# A nanobody against a DUF2795 domain protein from Cupriavidus

The surface in question is a stretch of helix and adjoining loops on a DUF2795 domain-containing protein from Cupriavidus. It mixes charged side chains with small and hydrophobic ones. The binder is a nanobody of 119 residues, numbered sequentially rather than by an antibody scheme.

Target sequence: MADSKPQAPSGSPDPTALQKALKGLDYPATRGALISTARDNHADDHIINALMRIPEQNYEGFTQVSEAVAAHQGDPAR

Starting nanobody: QVKLEESGGGLVQAGRSLRLSCAASEHLSNFFEVGWFRQAPGKERESVAVILWDFDDTSYADSVKGRFTISRDNAKKTLYLQMNSLKPEDTAVYYCAALRRGISAKFSWGQGTQVTVSS

A model of the two together, with the target as the first chain:
């Protein structure tokens, strides 16, 4: 039974994994603070790369981060 | 705690240039992010130009792209902002800021330097 379910190749990180990657962060936060925190929480490169793509601005909370990550996936290539 | 001291602000006419300097009390490579931020009256502080050190990545706010250039002199522990083609909309207090690596890290901020661009 070789039933690894195909993941959508959207490039969008799992929101639960993103939230775990940002554990301990105080908001508001800059893009750099998000990335620094994610690295210290040992987030994988997929999450780090997704955070590199979001706009340079103040993020007021996780919801805004998650929405920005989803909106700025880079190549949505199929 | 790092000390950050901005200089170079002032009153300039629109279309002219100004260069800001930020002297740091330690090497800029000690930080994850260094950069320039600004706050105009009645507005939230916004990033202007930042360097993410570990990624060798430089980012600019859209409103300053092509006009402003961030640079550094690592030997002098100094960060620069070259501001060309200044507009009245660039009027703000400009801050140098640095963020250490780590989950608990917080920005250290300079005192700010006023830039006023007149018509």
């Amino acid at each position: 039974m070789a039933d690894s379910k195909p993941q959508a190749p959207s490039g969008s990180p799992d929101p639960t994994a993103l939230q775990k990657a940002l554990k301990g962060l105080d908001y508001p936060a800059t893009r750099g603070a998000l990335i620094s925190t994610a690295r210290d929480n040992h987030a994988d490169d997929h999450i780090i790369n997704a955070l590199m793509r979001i706009p340079e601005q103040n993020y007021e909370g996780f919801t805004q981060v998650s929405e920005a990550v989803a909106a700025h996936q880079g190549d949505p290539a199929r | 705690q790092v000390k950050l001291e901005e200089s170079g602000g002032g009153l300039v006419q629109a279309g002219r240039s100004l260069r800001l300097s930020c002297a740091a009390s330690e090497h800029l490579s000690n930080f994850f992010e260094v950069g320039w931020f600004r706050q105009a009256p009645g507005k939230e502080r916004e990033s202007v130009a930042v360097i993410l050190w570990d990624f060798d990545d430089t980012s600019y706010a859209d409103s300053v792209k092509g006009r402003f250039t961030i640079s550094r002199d690592n030997a002098k522990k100094t960060l620069y902002l070259q501001m060309n083609s200044l507009k009245p909309e660039d009027t703000a207090v400009y801050y140098c800021a640095a963020l250490r690596r780590g989950i608990s890290a917080k920005f250290s901020w300079g005192q700010g330097t006023q830039v006023t661009v007149s018509s």

All structures and outcomes here are a prediction model's reading of the interface, and none is a laboratory measurement. In each round a script makes one or more substitutions in the incumbent, the best design so far, and they carry forward only if the variant displaces it.

## The binder's CDR2 and CDR3 loops

Round 1 makes p.Leu99Ile in CDR3. The starting design has no reliable placement on the target, so Leu99 has no assignable partner. From what the model says, the substitution likely diminishes binding. The variant is also unplaced, and contacts cannot explain the result, though isoleucine does bring branching closer to the backbone.

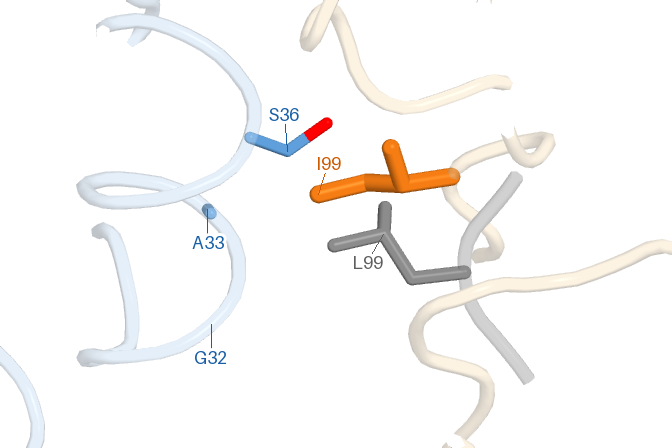
The binder's p.Leu99Ile is shown near target Gly32, Ala33 and Ser36, with the old side chain gray, the new one orange and target residues blue. Here and below, any dashes link polar atoms that lie close in one sampled model; a bond that most other predictions lack is treated as absent in the text.

Round 2 tries p.Asp54Trp in CDR2, replacing an acid with no established contacts. Once it is introduced, the nanobody is predicted to become a weaker binder. The large indole brings no dependable pose, so the cause remains open.

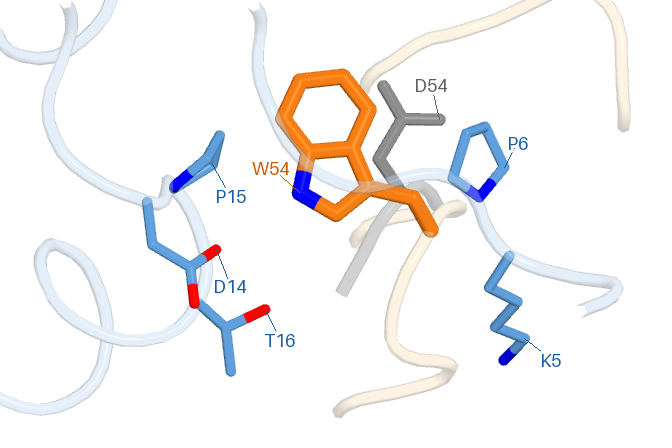
The p.Asp54Trp site is shown with target Lys5, Pro6, Asp14, Pro15 and Thr16, the old binder laid onto the new pose.

Round 3 combines p.Asp54Glu and p.Phe55Tyr in CDR2 with p.Phe107Asp in CDR3, all at positions without known partners. With these in place, the binder is expected to underperform the incumbent. Its placement stays uncertain, and the longer acid, added hydroxyl and new charge cannot be judged separately.

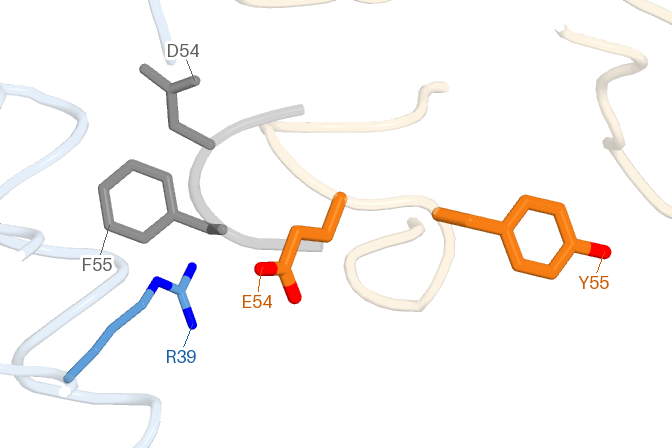
The p.Phe55Tyr and p.Asp54Glu sites are shown with target Arg39, the old binder laid onto the new pose.

Round 4 makes p.Phe55Gly and p.Asp57Glu in CDR2 and p.Ile103Leu in CDR3, again without contacts to go on. From what the model says, the set likely diminishes binding. No trustworthy interface emerges to explain why, and the starting design remains the incumbent.

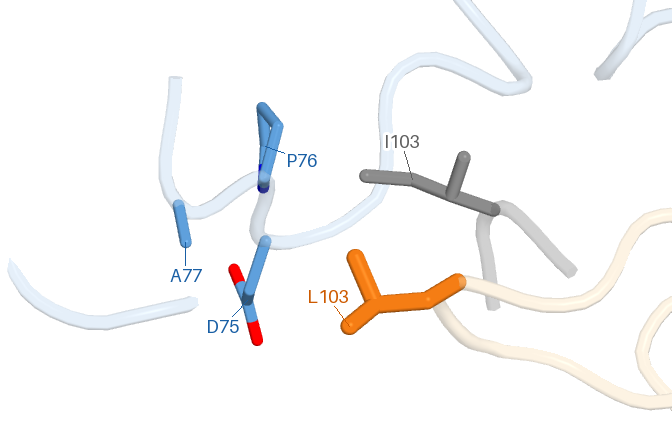
The p.Ile103Leu site is shown with target Asp75, Pro76 and Ala77, the old binder laid onto the new pose.

Round 5 brings p.Val50His and p.Phe55Tyr to CDR2 and p.Phe107His to CDR3, where the old residues likewise have no defined partners. Once these are introduced, the nanobody is predicted to become a much tighter binder, and all three are kept.

A credible pose now appears. The binder's Tyr55 lies against target Ile35, Arg39, Ile48 and Met52, while His50 meets target Glu56 and His107 grazes target Thr30. Tyrosine plausibly suits a hydrophobic patch with a charged rim, since it offers both a ring and a polar tip. It is also present in round 3, however, so it does not guarantee success, and the credit belongs to the set.

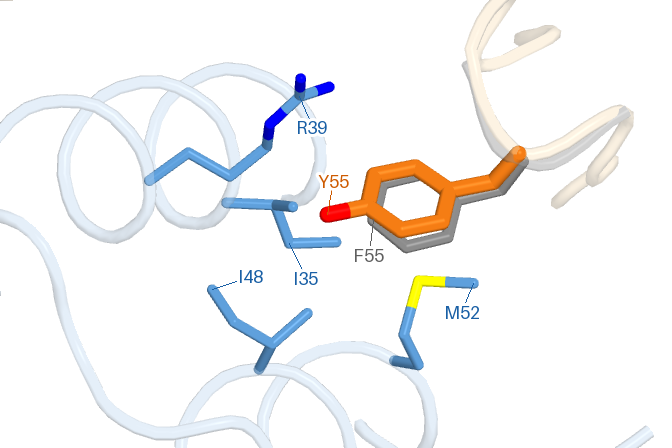
The p.Phe55Tyr site is shown with target Ile35, Arg39, Ile48 and Met52.

## The target's helix and neighbouring loops

Round 6 makes p.Ile103Trp. In the incumbent, this CDR3 isoleucine rests against target Gly24, Thr37 and Asp40, and its backbone hydrogen-bonds to Asp40. With tryptophan in place, the binder is expected to underperform the incumbent. Only the packing against Asp40 survives, which suggests that the indole is too bulky to settle at this edge.

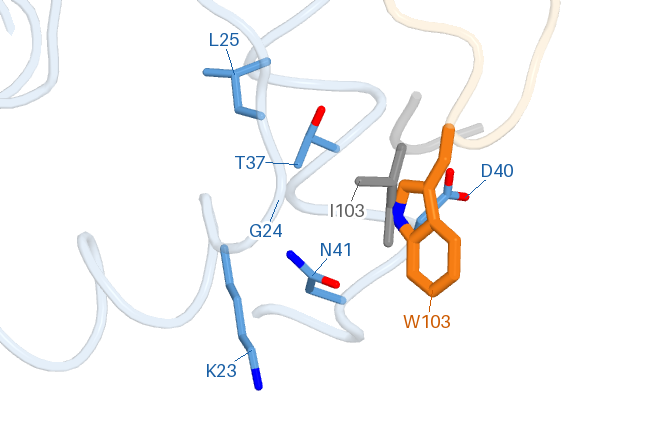
The p.Ile103Trp site is shown with target Lys23, Gly24, Leu25, Thr37, Asp40 and Asn41.

Round 7 combines p.Leu52His and p.Ser59Phe in CDR2 with p.Gly102Ser in CDR3. Leu52 touches target Gly32, Ser59 packs against and hydrogen-bonds to target Glu56, and the Gly102 backbone bonds to target Asp40. From what the model says, the set likely diminishes binding sharply. The pose is no longer dependable. Exchanging a small hydroxyl for a phenyl ring beside Glu56 is one plausible cause, but it is not isolated here.

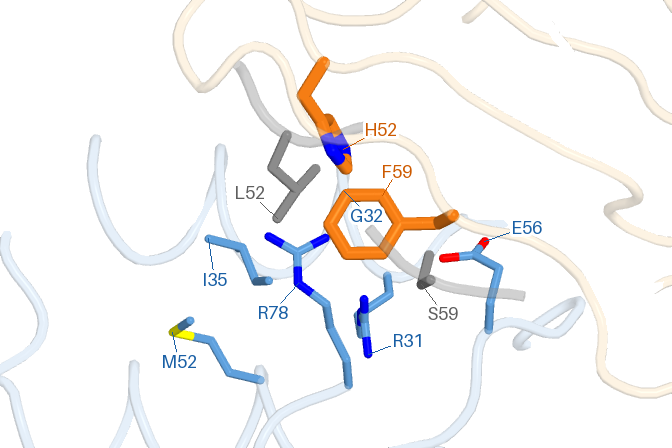
The p.Ser59Phe and p.Leu52His sites are shown with target Arg31, Gly32, Ile35, Met52, Glu56 and Arg78.

Round 8 makes p.Phe32Leu in CDR1, p.Tyr55Phe in CDR2 and p.Leu99Ile in CDR3. Phe32 covers target Gly32, Ile35 and Ser36, Tyr55 occupies the patch around target Ile35 and Met52, and Leu99 contacts target Ala33. Once these are introduced, the nanobody is predicted to become a much weaker binder. It loses its defined placement. Each change is conservative, but together they may spoil the close fit along the helix.

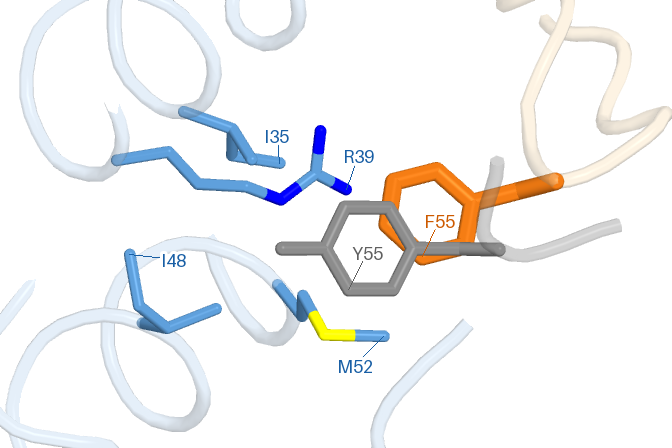
The p.Tyr55Phe site is shown with target Ile35, Arg39, Ile48 and Met52.

Round 9 tests p.Ser59Pro alone, at the CDR2 serine that hydrogen-bonds to target Glu56. With proline in place, the binder is expected to fall far below the incumbent. The model cannot place it with confidence. Proline lacks both the hydroxyl and the backbone amide hydrogen, so it probably forfeits the polar contact and may also distort the strand.

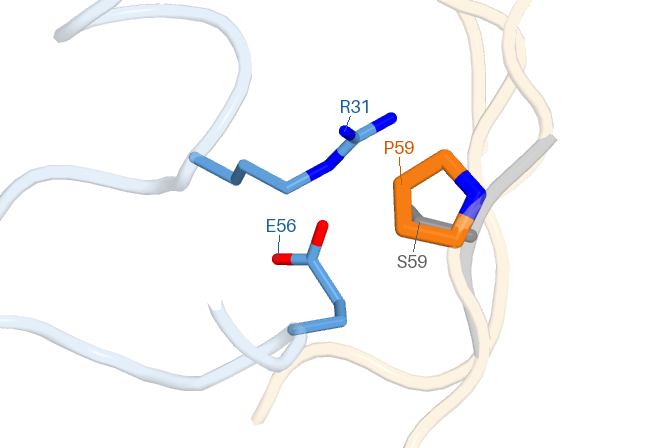
The p.Ser59Pro site is shown with target Arg31 and Glu56, the variant laid onto the earlier design's pose.

Round 10 joins p.Thr58Ile in CDR2 to p.Gly102His and p.Ile103Ser in CDR3. Thr58 has no consistent partner, the backbones of Gly102 and Ile103 bond to target Asp40, and Ile103 also packs against that residue and target Gly24 and Thr37. From what the model says, the set likely enhances binding, and it passes into the incumbent.

His102 now hydrogen-bonds to Asp40, Ser103 only brushes it, and Ile58 lightly touches target Arg78. The binder's framework Ser47 loses a hydrogen bond to target Glu56. An imidazole is a natural partner for a carboxylate and may offset the lost packing, although no substitution here is tested alone.

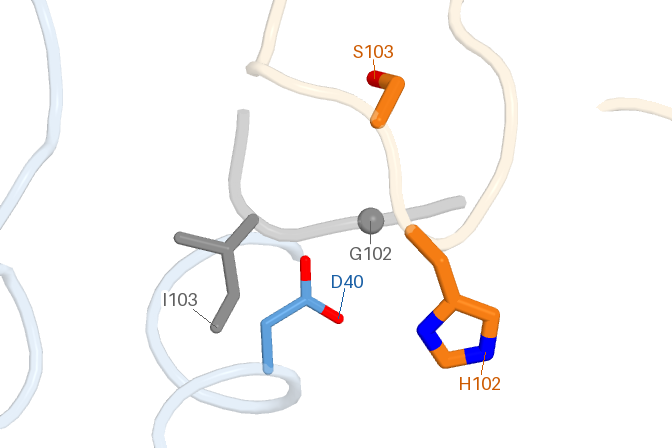
The p.Ile103Ser and p.Gly102His sites are shown with target Asp40, the old binder laid onto the new pose.

Round 11 makes p.Leu99Thr, at the CDR3 leucine resting on target Ala33. Once it is introduced, the nanobody is predicted to become a far weaker binder. No reliable pose remains. Threonine is shorter and more polar, and like the isoleucine of round 1 it branches next to the backbone, so leucine's shape may matter as much as its hydrophobicity.

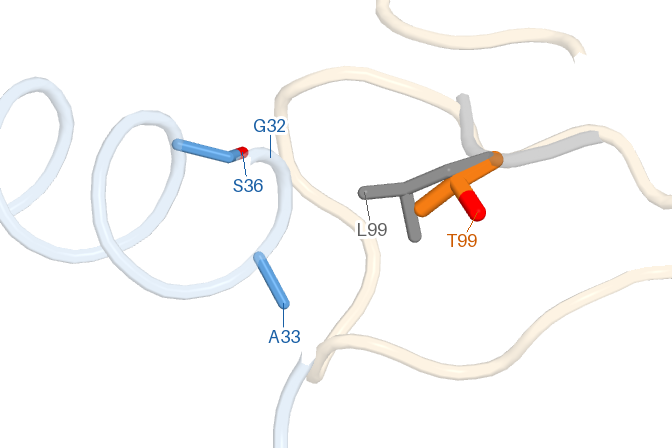
The p.Leu99Thr site is shown with target Gly32, Ala33 and Ser36, the variant laid onto the earlier design's pose.

## The CDR2 side of the interface

Round 12 makes p.Trp53Ile, replacing a CDR2 tryptophan that has no lasting contact with the target. With isoleucine in place, the binder is expected to outperform the incumbent by a wide margin, and the substitution is retained. Ile53 makes no steady contact either, and the binder's Tyr55 actually loses its contact with target Ile48. The contacts therefore do not explain the gain. An indirect effect on the shape of CDR2 is possible.

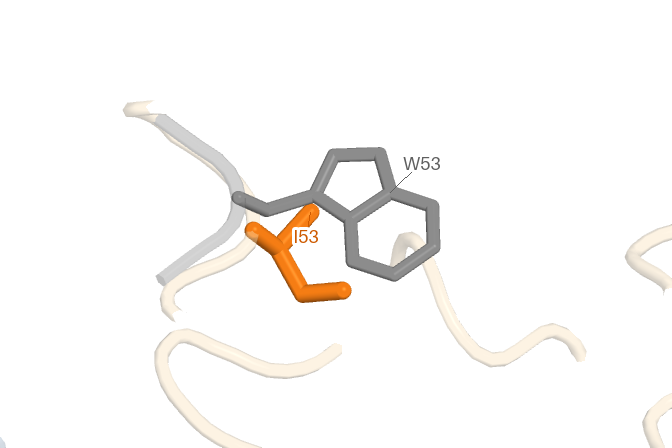
The p.Trp53Ile site is shown, with no target residue near enough to be drawn.

Round 13 tries p.Asp57Phe. This CDR2 aspartate forms salt bridges with target Arg31 and Arg78 and lies against target Met52. From what the model says, the substitution likely diminishes binding greatly.

Phe57 touches target Met52, Ala77 and Arg78, but both salt bridges are gone. Elsewhere, the binder's Tyr55 regains target Ile48 and His102 adds a backbone bond to target Asp40. Meanwhile its Phe32 leaves target Gly32, and its Glu33 and Arg45 lose hydrogen bonds to target Thr30 and Asn58, respectively. Extra packing apparently cannot replace a carboxylate between two arginines.

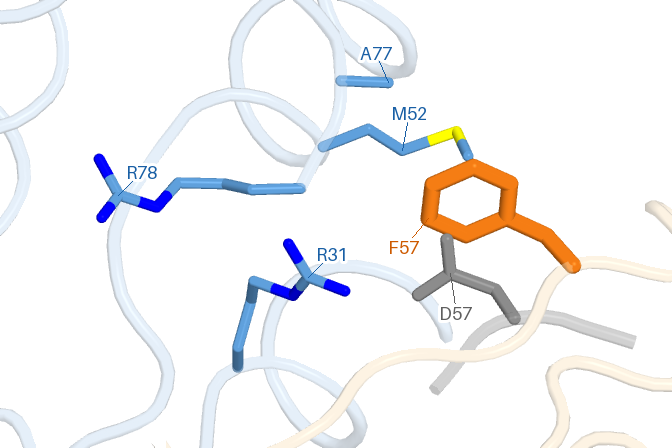
The p.Asp57Phe site is shown with target Arg31, Met52, Ala77 and Arg78.

Round 14 combines p.Leu52Phe and p.Ser59Ala in CDR2 with p.Leu99Met in CDR3. Leu52 skims target Arg31, Gly32, Ile35 and Met52, Ser59 now hydrogen-bonds to both Arg31 and Glu56 of the target, and Leu99 still meets target Ala33. Once these are introduced, the nanobody is predicted to become a much weaker binder. Its placement becomes uncertain. Crowding at position 52, the missing hydroxyl at 59 and an altered fit at 99 could each contribute.

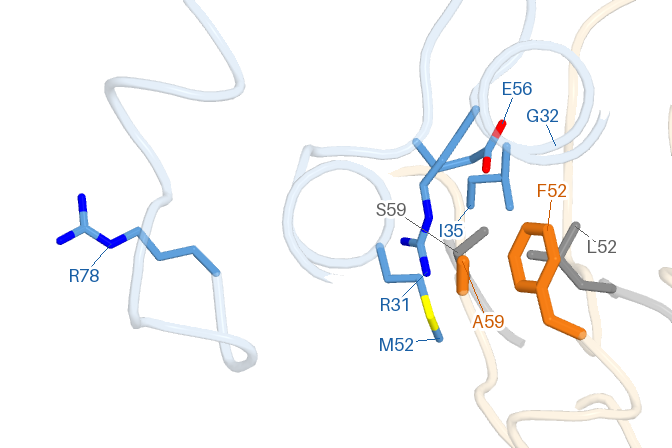
The p.Leu52Phe and p.Ser59Ala sites are shown with target Arg31, Gly32, Ile35, Met52, Glu56 and Arg78.

Round 15 makes p.Tyr55Arg in CDR2, where the ring lies against target Ile35, Arg39 and Met52. With arginine in place, the binder is expected to trail the incumbent by a long way. Arg55 keeps only the Met52 packing and brings a positive charge close to Arg39, which also loses its salt bridge with the binder's Asp54. Repulsion and poorer coverage of the hydrophobic patch are the likely causes.

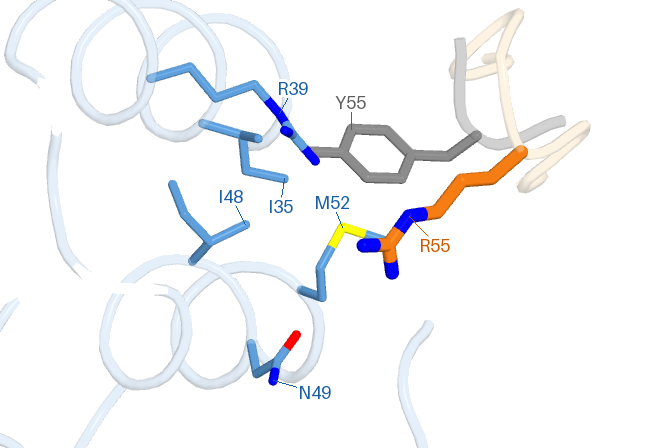
The p.Tyr55Arg site is shown with target Ile35, Arg39, Ile48, Asn49 and Met52.

Round 16 tests p.Ser59Glu, at the CDR2 serine that links target Arg31 and Glu56. From what the model says, it likely diminishes binding severely. Glu59 still touches Glu56 but makes neither hydrogen bond. As with proline, the small hydroxyl is missing, and a longer acidic side chain probably sits poorly beside another carboxylate.

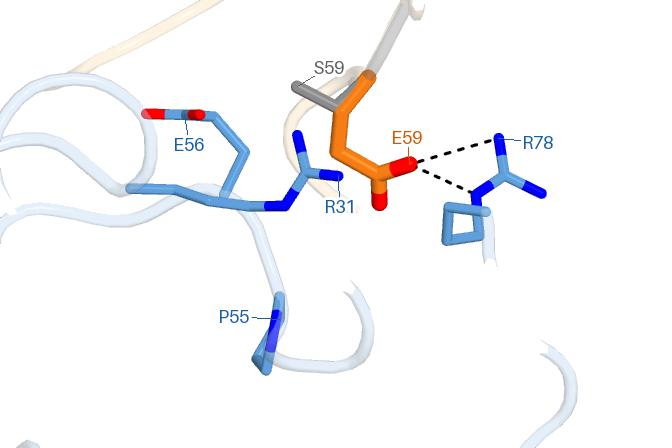
The p.Ser59Glu site is shown with target Arg31, Pro55, Glu56 and Arg78.

Round 17 makes p.Leu52Pro and p.Tyr55Leu in CDR2 and p.Leu99Ser in CDR3. Leu52 lightly contacts the target around Gly32, Tyr55 covers target Ile35, Arg39 and Met52, and Leu99 meets target Ala33. Once these are introduced, the nanobody is predicted to become a far weaker binder. No convincing pose survives. Lost packing and a proline constraint on CDR2 are plausible reasons that cannot be separated.

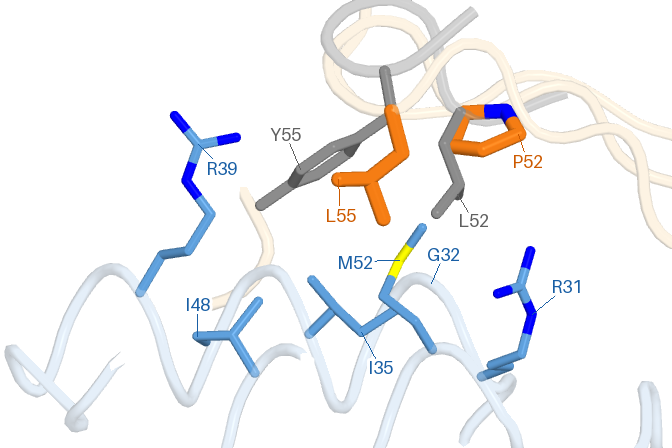
The p.Tyr55Leu and p.Leu52Pro sites are shown with target Arg31, Gly32, Ile35, Arg39, Ile48 and Met52, the variant laid onto the earlier design's pose.

## The whole interface

The best design is the incumbent from round 12, carrying p.Val50His, p.Trp53Ile, p.Phe55Tyr, p.Thr58Ile, p.Gly102His, p.Ile103Ser and p.Phe107His. Its interface is modelled with confidence, and it is predicted to bind far better than the starting nanobody.

Final sequence: QVKLEESGGGLVQAGRSLRLSCAASEHLSNFFEVGWFRQAPGKERESVAHILIDYDDISYADSVKGRFTISRDNAKKTLYLQMNSLKPEDTAVYYCAALRRHSSAKHSWGQGTQVTVSS

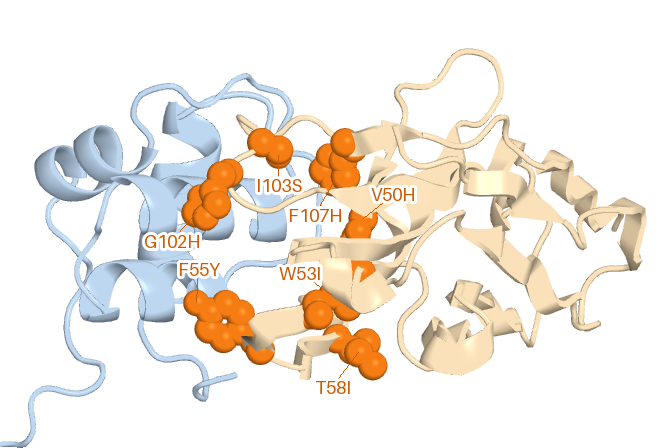
The final complex is shown with the target pale blue, the binder pale orange and the side chains that differ from the start as orange spheres.

The predictions favor a binder that covers the target's helix with hydrophobic side chains and answers the surrounding charges. The binder's Phe32 and Tyr55 share target Ile35 and Arg39, with Tyr55 also reaching Met52, and Leu99 fits against target Ala33. Acids at binder positions 54 and 57 pair with the target's arginines, Asp54 with Arg39 and Asp57 with Arg31 and Arg78. A small hydroxyl at 59 links target Arg31 and Glu56.

Histidines at binder positions 50, 102 and 107 meet target Glu56, Asp40 and Thr30, respectively, though each is supported only as part of a group. The framework contributes too, with Phe37 against target Thr30 and Arg45 and Ser47 along the target loop from Glu56 to Asn58. At position 53, isoleucine is favored over tryptophan despite making no steady contact.

The predictions disfavor a positive charge at binder position 55, an aromatic ring in place of the acid at 57, proline or glutamate at 59, threonine or isoleucine at 99, and tryptophan at 103.